A tyrosine flanked by lysines and an arginine marked the site on Mini-ribonuclease 3 from Lachnospiraceae where a 94-residue helical minibinder was modelled. Every structure and outcome here reflects a computed view of the interface, and none was measured in a lab.

Target sequence: MEEILDFLLKSFDIEKKEAREFSPLVLAYVGDAVYELIIRSILVSRGNRPVNKLNKDATSLVKAGAQADIIKLLKPELNEEEFVIFKRGRNSSPHTMAKNASMSDYKYATGFESLIGFLYLDNQFERALELVRLGLDRYLENEDIGVKIYE

Starting binder: MSEADRRLVRILQRYVAGFRRLLAEAEAGGDLASIKRRSEALLRELQGKTKSPKLKALRADEIPSMTNLELSEFLVEIIFGAEDEVDGIPRAAR

This is the structural model for those sequences.
């Protein structure tokens, strides 16, 4: 299966870099967008609803607290490299934080985004989808969030 | 599966819960001096029980001089270190 990243880079005449060369925060920068794209794509594909409703549902799944809960449920499924990438992202979060999420949740979410970004940039998008699927299944099973992505 | 491993996991999880409570107090703007004293005591206890070189190397004697933000970050470091130690124990042993 050809990866969307390879088509993107070829279209812009960019040589692919090793995903392991990117800093954890750069990986999280990419992973933030990739994860949101996955979630928004799932929600839109389930039904053409008003954008404000779609945005509300997406926010409930992409906010730092949700990402933190999801990655904690995924820990047993990570291989050794994935776990290292996650921990590096979690540990690299900036020291100066305000916010609507605990410092612990924010750091876990950054680690999750670093992992998703790494998998995308390393041509492992199918693995990223597998993990997101597993994480969402467990998260929605354990929480009464009122968001429907299956059924 | 080792009984010592099961005991260590229970101990670490108990400390994680204690540090998370202290972090919540710090984030809520609680009494910083009280939070510091309890954090220092709890870390020294954990350092006597953990097998983690990272946790053993943490400087509990630096806690009195920390700002609220520095303490919160330090508490998170302790929590993550303890959770990582639990994750490093084979699941069949837990």
């Amino acid at each position: 299966m050809e990866e969307i990243l390879d088509f993107l880079l070829k279209s812009f005449d960019i040589e692919k870099k090793e995903a392991r060369e990117f800093s954890p925060l750069v990986l999280a920068y990419v992973g933030d967008a990739v994860y949101e794209l996955i979630i928004r794509s799932i929600l839109v594909s389930r039904g053409n609803r008003p954008v404000n409703k779609l945005n509300k549902d997406a926010t409930s799944l992409v906010k730092a607290g949700a990402q933190a809960d999801i990655i904690k449920l995924l820990k047993p499924e990570l291989n050794e490299e994935e776990f290292v990438i996650f921990k590096r992202g979690r540990n690299s979060s900036p020291h100066t934080m305000a916010k609507n999420a605990s410092m612990s949740d924010y750091k876990y979410a950054t680690g999750f985004e670093s992992l998703i970004g790494f998998l995308y940039l390393d041509n492992q998008f199918e693995r990223a989808l597998e993990l997101v699927r597993l994480g969402l299944d467990r998260y929605l099973e354990n929480e009464d969030i009122g968001v429907k992505i299956y059924e | 599966m080792s009984e010592a491993d099961r005991r260590l996991v229970r101990i670490l999880q108990r400390y994680v819960a204690g540090f998370r409570r202290l972090l919540a107090e710090a984030e809520a703007g609680g009494d910083l001096a009280s939070i510091k004293r309890r954090s220092e005591a709890l870390l020294r206890e954990l350092q006597g029980k953990t097998k983690s070189p990272k946790l053993k190397a943490l400087r509990a004697d630096e806690i009195p001089s920390m700002t609220n933000l520095e303490l919160s970050e330090f508490l998170v470091e302790i929590i993550f270190g303890a959770e990582d130690e639990v994750d490093g124990i084979p699941r069949a042993a837990r």

The binder's fifth helix supplied most of the starting interface. Its Phe80 lay against target Arg90, Ser104, Lys107 and Tyr108, and its Glu83 hydrogen-bonded to that tyrosine. Binder Asp84 and Asp87 formed salt bridges with target Arg90 and Lys75, respectively. Substitutions below always refer to the binder.

## Step 1: R91A

R91A brought essentially no predicted change from the starting design, which remained the running best. Binder Arg91, in helix 5, had only grazed target Pro76, and alanine made no lasting contact, so there was apparently little to lose.

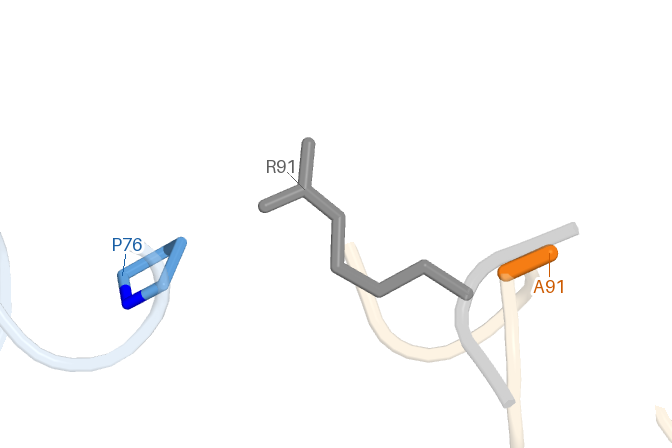
R91A near target Pro76, with the old side chain gray, the new one orange and target residues blue. These views use one predicted model apiece and draw its polar contacts as dashes; the text counts only contacts that most of the models share.

## Step 2: E73Q/F80L

With E73Q/F80L, the target was expected to be held more weakly. Binder Glu73 had rested on target His95 and Met103, and binder Phe80 among the residues around target Tyr108. The variant could not be placed reliably and was dropped. Leucine may have covered that patch less well than a flat ring, but the substitutions were not separated.

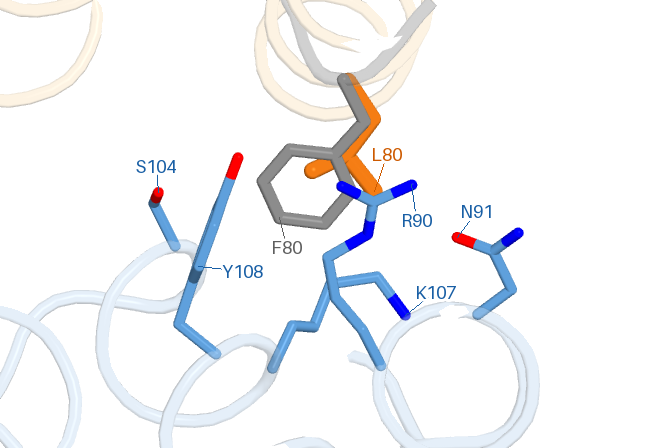
F80L with target Arg90, Asn91, Ser104, Lys107 and Tyr108.

## Step 3: S72I/E73Q

Next to the running best, S72I/E73Q was predicted to bind far better, and both substitutions were carried forward. In helix 5, binder Ser72 had touched target Met103, whereas isoleucine reached target Met97 too. Binder Gln73 kept the glutamate's contacts, and binder Glu27 also picked up target Met97. A branched hydrocarbon suits flexible, nonpolar methionines, which could explain the gain, though neither substitution was tested alone. The presence of E73Q here suggested that F80L had caused the previous loss.

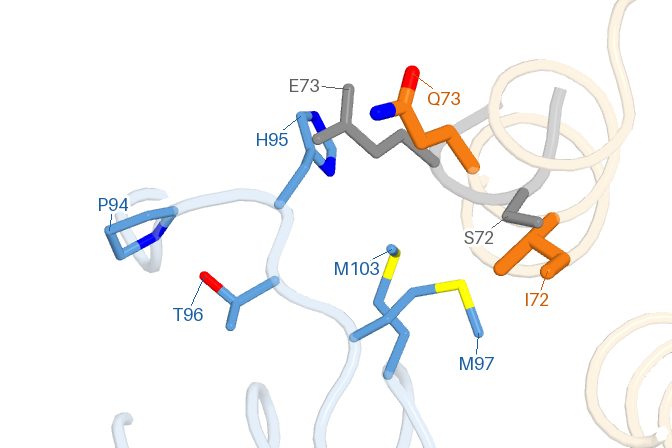
S72I/E73Q with target His95, Met97 and Met103.

## Step 4: R20Y

For R20Y, the prediction was enhanced binding, and the variant became the running best. Binder Arg20, in helix 1, had hydrogen-bonded to target Ser104 while holding its positive charge near target Lys72. Tyrosine hydrogen-bonded to both and packed against the serine. Trading repulsion for a hydrogen bond probably outweighed the lost contact between binder Glu27 and target Met97.

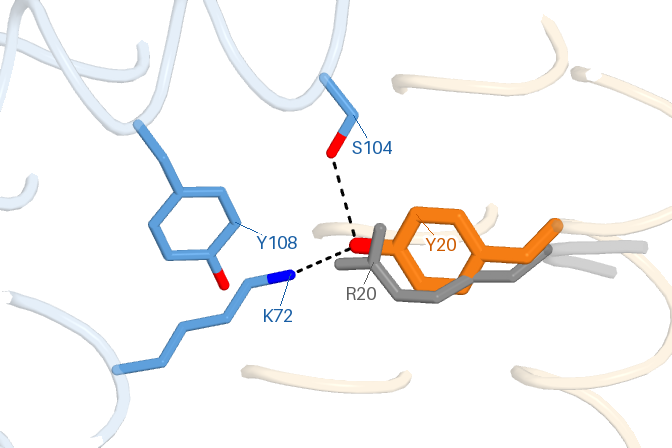
R20Y with target Lys72, Ser104 and Tyr108.

## Step 5: E83G

E83G seemed to hurt predicted binding badly and was discarded. Binder Glu83 had both hydrogen-bonded to and leaned on target Tyr108, and with glycine no dependable binding arrangement emerged. Glycine has no side chain to make those contacts and may also have loosened helix 5.

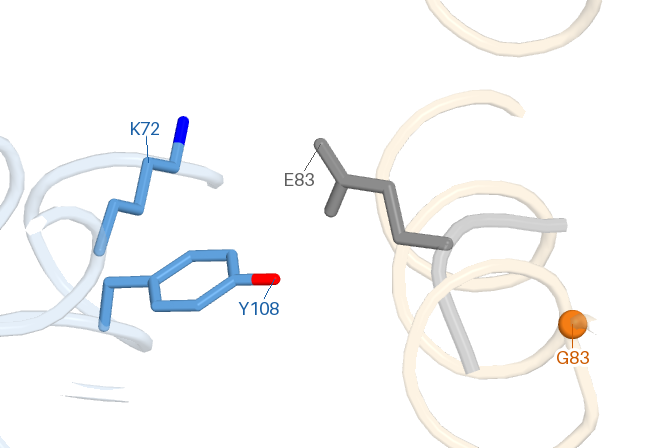
E83G, overlaid on the earlier pose, with target Lys72 and Tyr108.

## Step 6: E83K

E83K was computed to be a large regression from the running best. Where glutamate had engaged target Tyr108, lysine left the binder's placement uncertain. A long side chain was evidently not enough, and a positive one may have been repelled by nearby target Lys72 and Lys75.

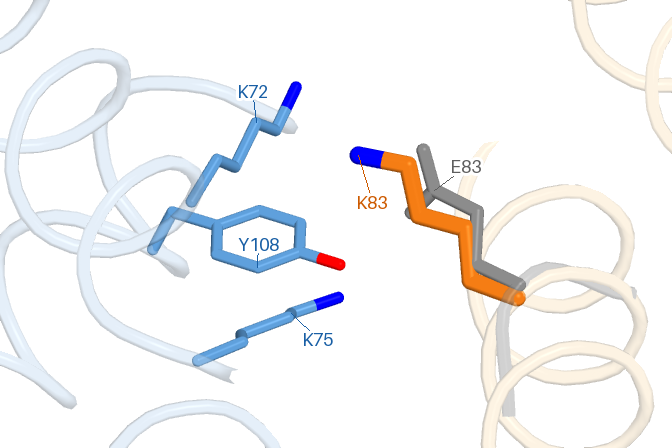
E83K, overlaid on the earlier pose, with target Lys72, Lys75 and Tyr108.

## Step 7: V76Y/E83L

With V76Y/E83L, the modelled hold on the target was much weaker. Binder Val76 had fitted against target Met103 and Lys107, but the variant found no clear seat. Tyrosine may have crowded that spot, while leucine could not reproduce the hydrogen bond to target Tyr108. Either could have been responsible.

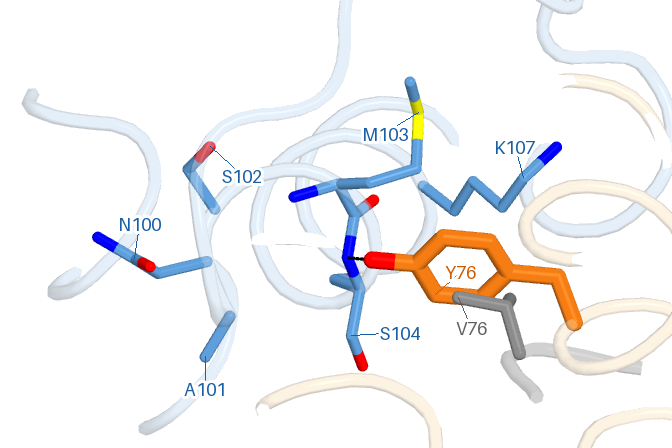
V76Y with target Met103, Ser104 and Lys107.

## Step 8: L23G/F80L

Compared with the running best, L23G/F80L was predicted to bind far worse, and its contacts could not be assigned. Binder Leu23 had only brushed target Ser104, so any harm from glycine more likely came through destabilizing helix 1. F80L again removed the ring beside target Tyr108, though its share of the loss was unknown.

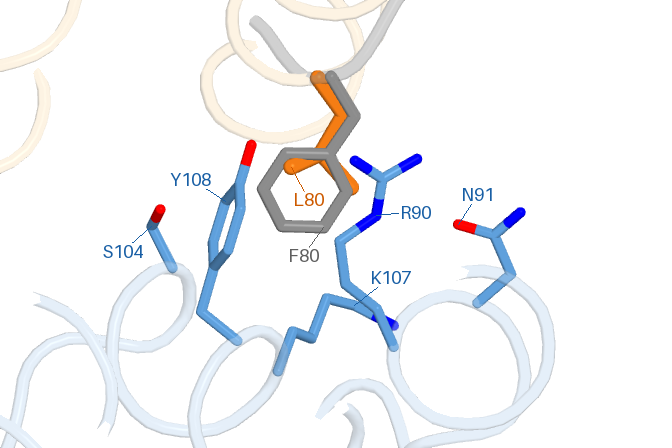
F80L among target Arg90, Ser104, Lys107 and Tyr108.

## Step 9: Y20D/I72Y

The predicted call on Y20D/I72Y was sharply reduced binding, with no trustworthy complex. Although its charge complemented target Lys72, aspartate was perhaps too short to keep binder Tyr20's hydrogen bonds to that lysine and target Ser104. A bulky ring may also have fitted poorly where binder Ile72 had met target Met103.

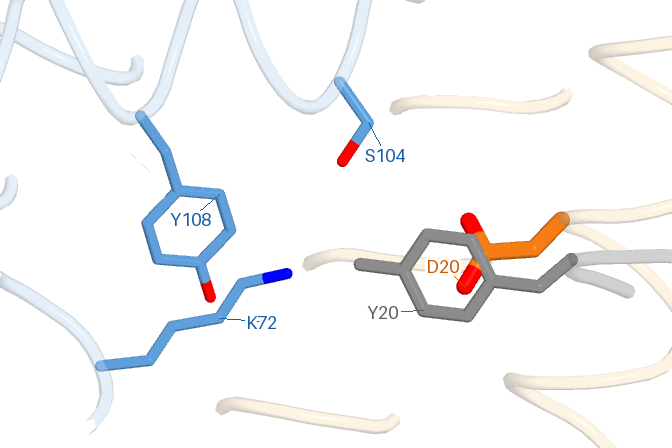
Y20D with target Lys72, Ser104 and Tyr108.

## Step 10: V76T/E83K

V76T/E83K appeared very damaging to computed binding, and the interface was left unresolved. Threonine put a hydroxyl where valine had offered a methyl group to the surface of target Met103 and Lys107. E83K had already been costly alone, so little could be concluded about threonine.

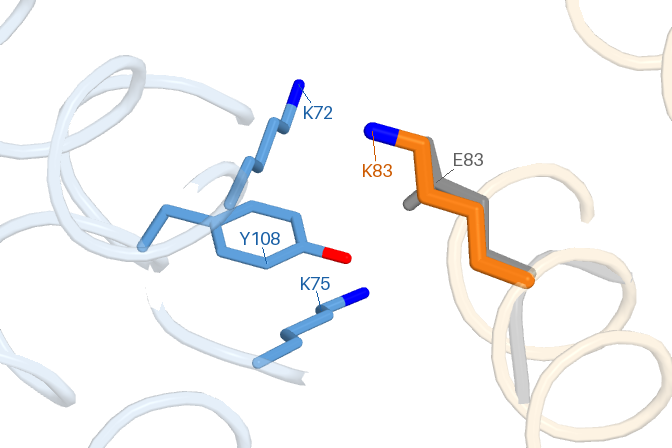
E83K, superimposed on the earlier pose, beside target Lys72, Lys75 and Tyr108.

## Step 11: E27N/F80Q

E27N/F80Q marked a steep predicted decline from the running best, with no convincing placement. Binder Glu27, in helix 1, had lain against target Ser102 and hydrogen-bonded to the backbone of target Met103. The shorter asparagine may not have reached, and polar glutamine was probably a poor substitute for binder Phe80's broad packing face.

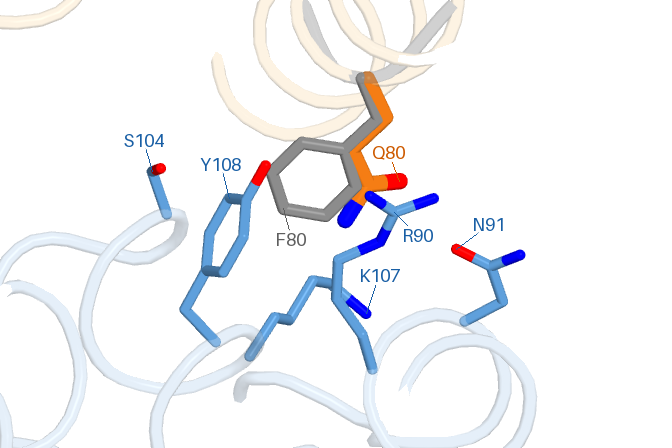
F80Q, overlaid on the earlier pose, with target Arg90, Ser104, Lys107 and Tyr108.

## Step 12: E83Y

With E83Y, the target was expected to be held far more loosely. The glutamate's contacts with target Tyr108 gave way to an uncertain interface, even though tyrosine can both pack and hydrogen-bond. Together with the glycine, lysine and leucine variants, this suggested a need for a carboxylate in these lysine-rich surroundings.

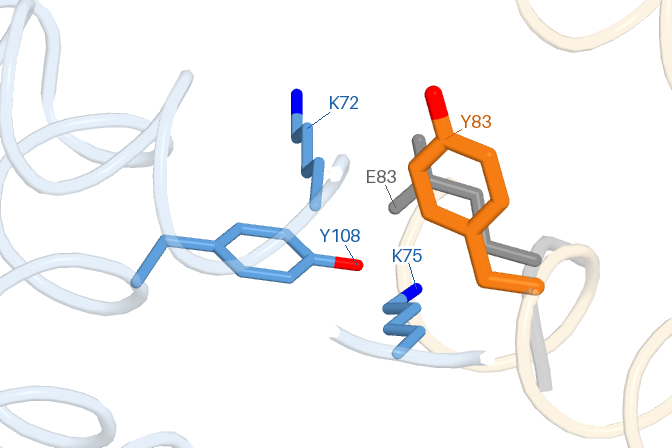
E83Y, overlaid on the earlier pose, with target Lys72, Lys75 and Tyr108.

## Step 13: V76T/D87Y

Beside the running best, V76T/D87Y was modelled as binding much worse. Unlike valine, binder Thr76 only skimmed target Met103, Ser104 and Lys107. Binder Tyr87 still packed against target Lys75 and Phe83 but lacked aspartate's salt bridge to the lysine. Looser packing and the missing charge pair may both have contributed.

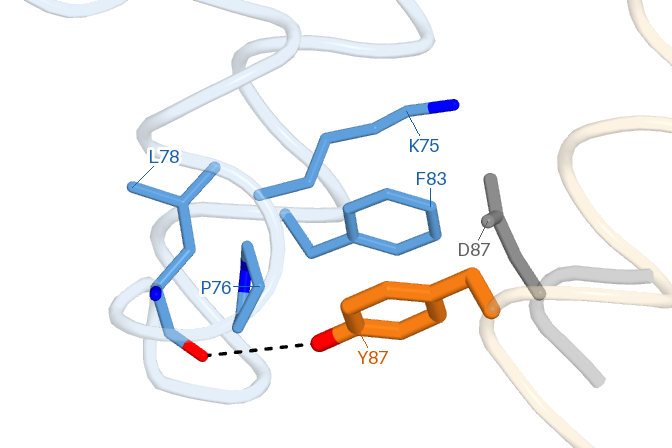
D87Y with target Lys75, Pro76, Leu78 and Phe83.

## Step 14: L69I

L69I looked roughly neutral for predicted binding and was not kept. Binder Leu69, in helix 5, had only a glancing contact with target Met103 by this stage, and isoleucine settled against target Met97 instead. The two similar hydrophobic side chains seemed interchangeable here.

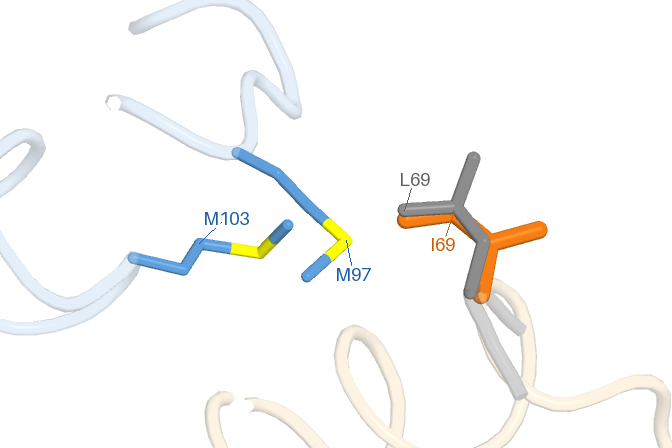
L69I with target Met97 and Met103.

## Step 15: F80V

F80V was a large computed setback from the running best, leaving the binder without a well-defined position. Valine was presumably too small to span target Arg90, Ser104, Lys107 and Tyr108. This step isolated the importance of binder Phe80, consistent with the paired leucine and glutamine variants.

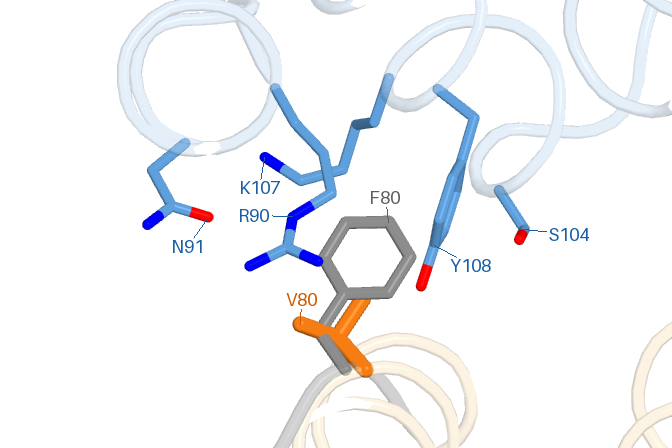
F80V with target Arg90, Asn91, Ser104, Lys107 and Tyr108.

## Step 16: L23A/P90K

With L23A/P90K, the target was predicted to be held more tightly, and both substitutions were kept. Alanine gave up binder Leu23's faint contact with target Ser104, and neither proline nor lysine at binder position 90 steadily touched the target. The new contacts came from binder Arg91, which hydrogen-bonded to the backbones of target Lys75 and Leu78 and formed a salt bridge with target Glu80. Removing proline may have let the end of helix 5 reposition this arginine, but L23A could also have contributed.

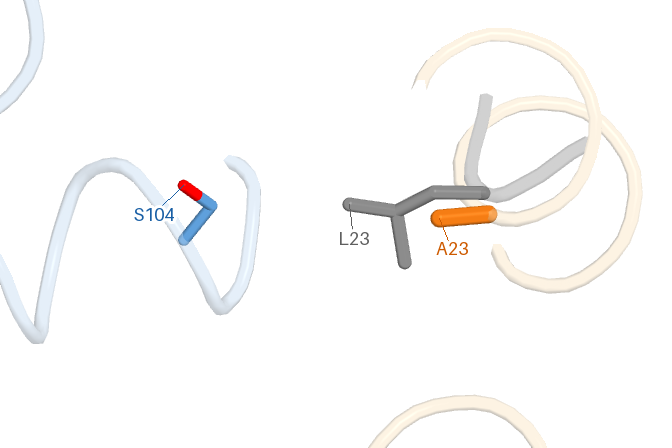
L23A with target Ser104.

## The resulting design

The best design overall carried R20Y/L23A/S72I/E73Q/P90K. It was predicted to bind far better than the start, with a confidently modelled interface.

Final binder: MSEADRRLVRILQRYVAGFYRLAAEAEAGGDLASIKRRSEALLRELQGKTKSPKLKALRADEIPSMTNLELIQFLVEIIFGAEDEVDGIKRAAR

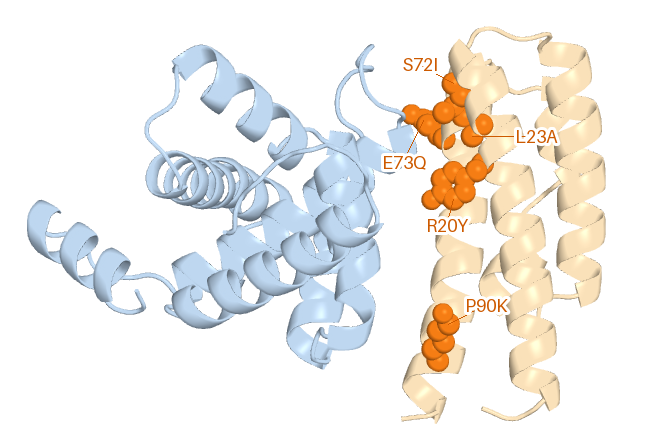
The final complex, with the target pale blue, the binder pale orange and side chains differing from the start as orange spheres.

## What the predictions favored

The predictions favored an aromatic ring and a carboxylate beside target Tyr108, supplied by binder Phe80 and Glu83. Around target Met103, the preferred designs had branched nonpolar side chains, binder Ile72 and Val76, alongside Gln73 and a backbone hydrogen bond from Glu27. At binder position 20, a long, neutral hydrogen-bonding tyrosine suited target Lys72 and Ser104. Complementary charges completed the interface, with binder Asp84, Asp87 and Arg91 facing target Arg90, Lys75 and Glu80, respectively.

The clearest things to avoid were replacing binder Glu83, shrinking binder Phe80 and placing positive charge near target Lys72. Paired substitutions also argued, less firmly, against tyrosine at binder positions 72, 76 or 87, threonine at 76, glycine at 23 and proline at 90.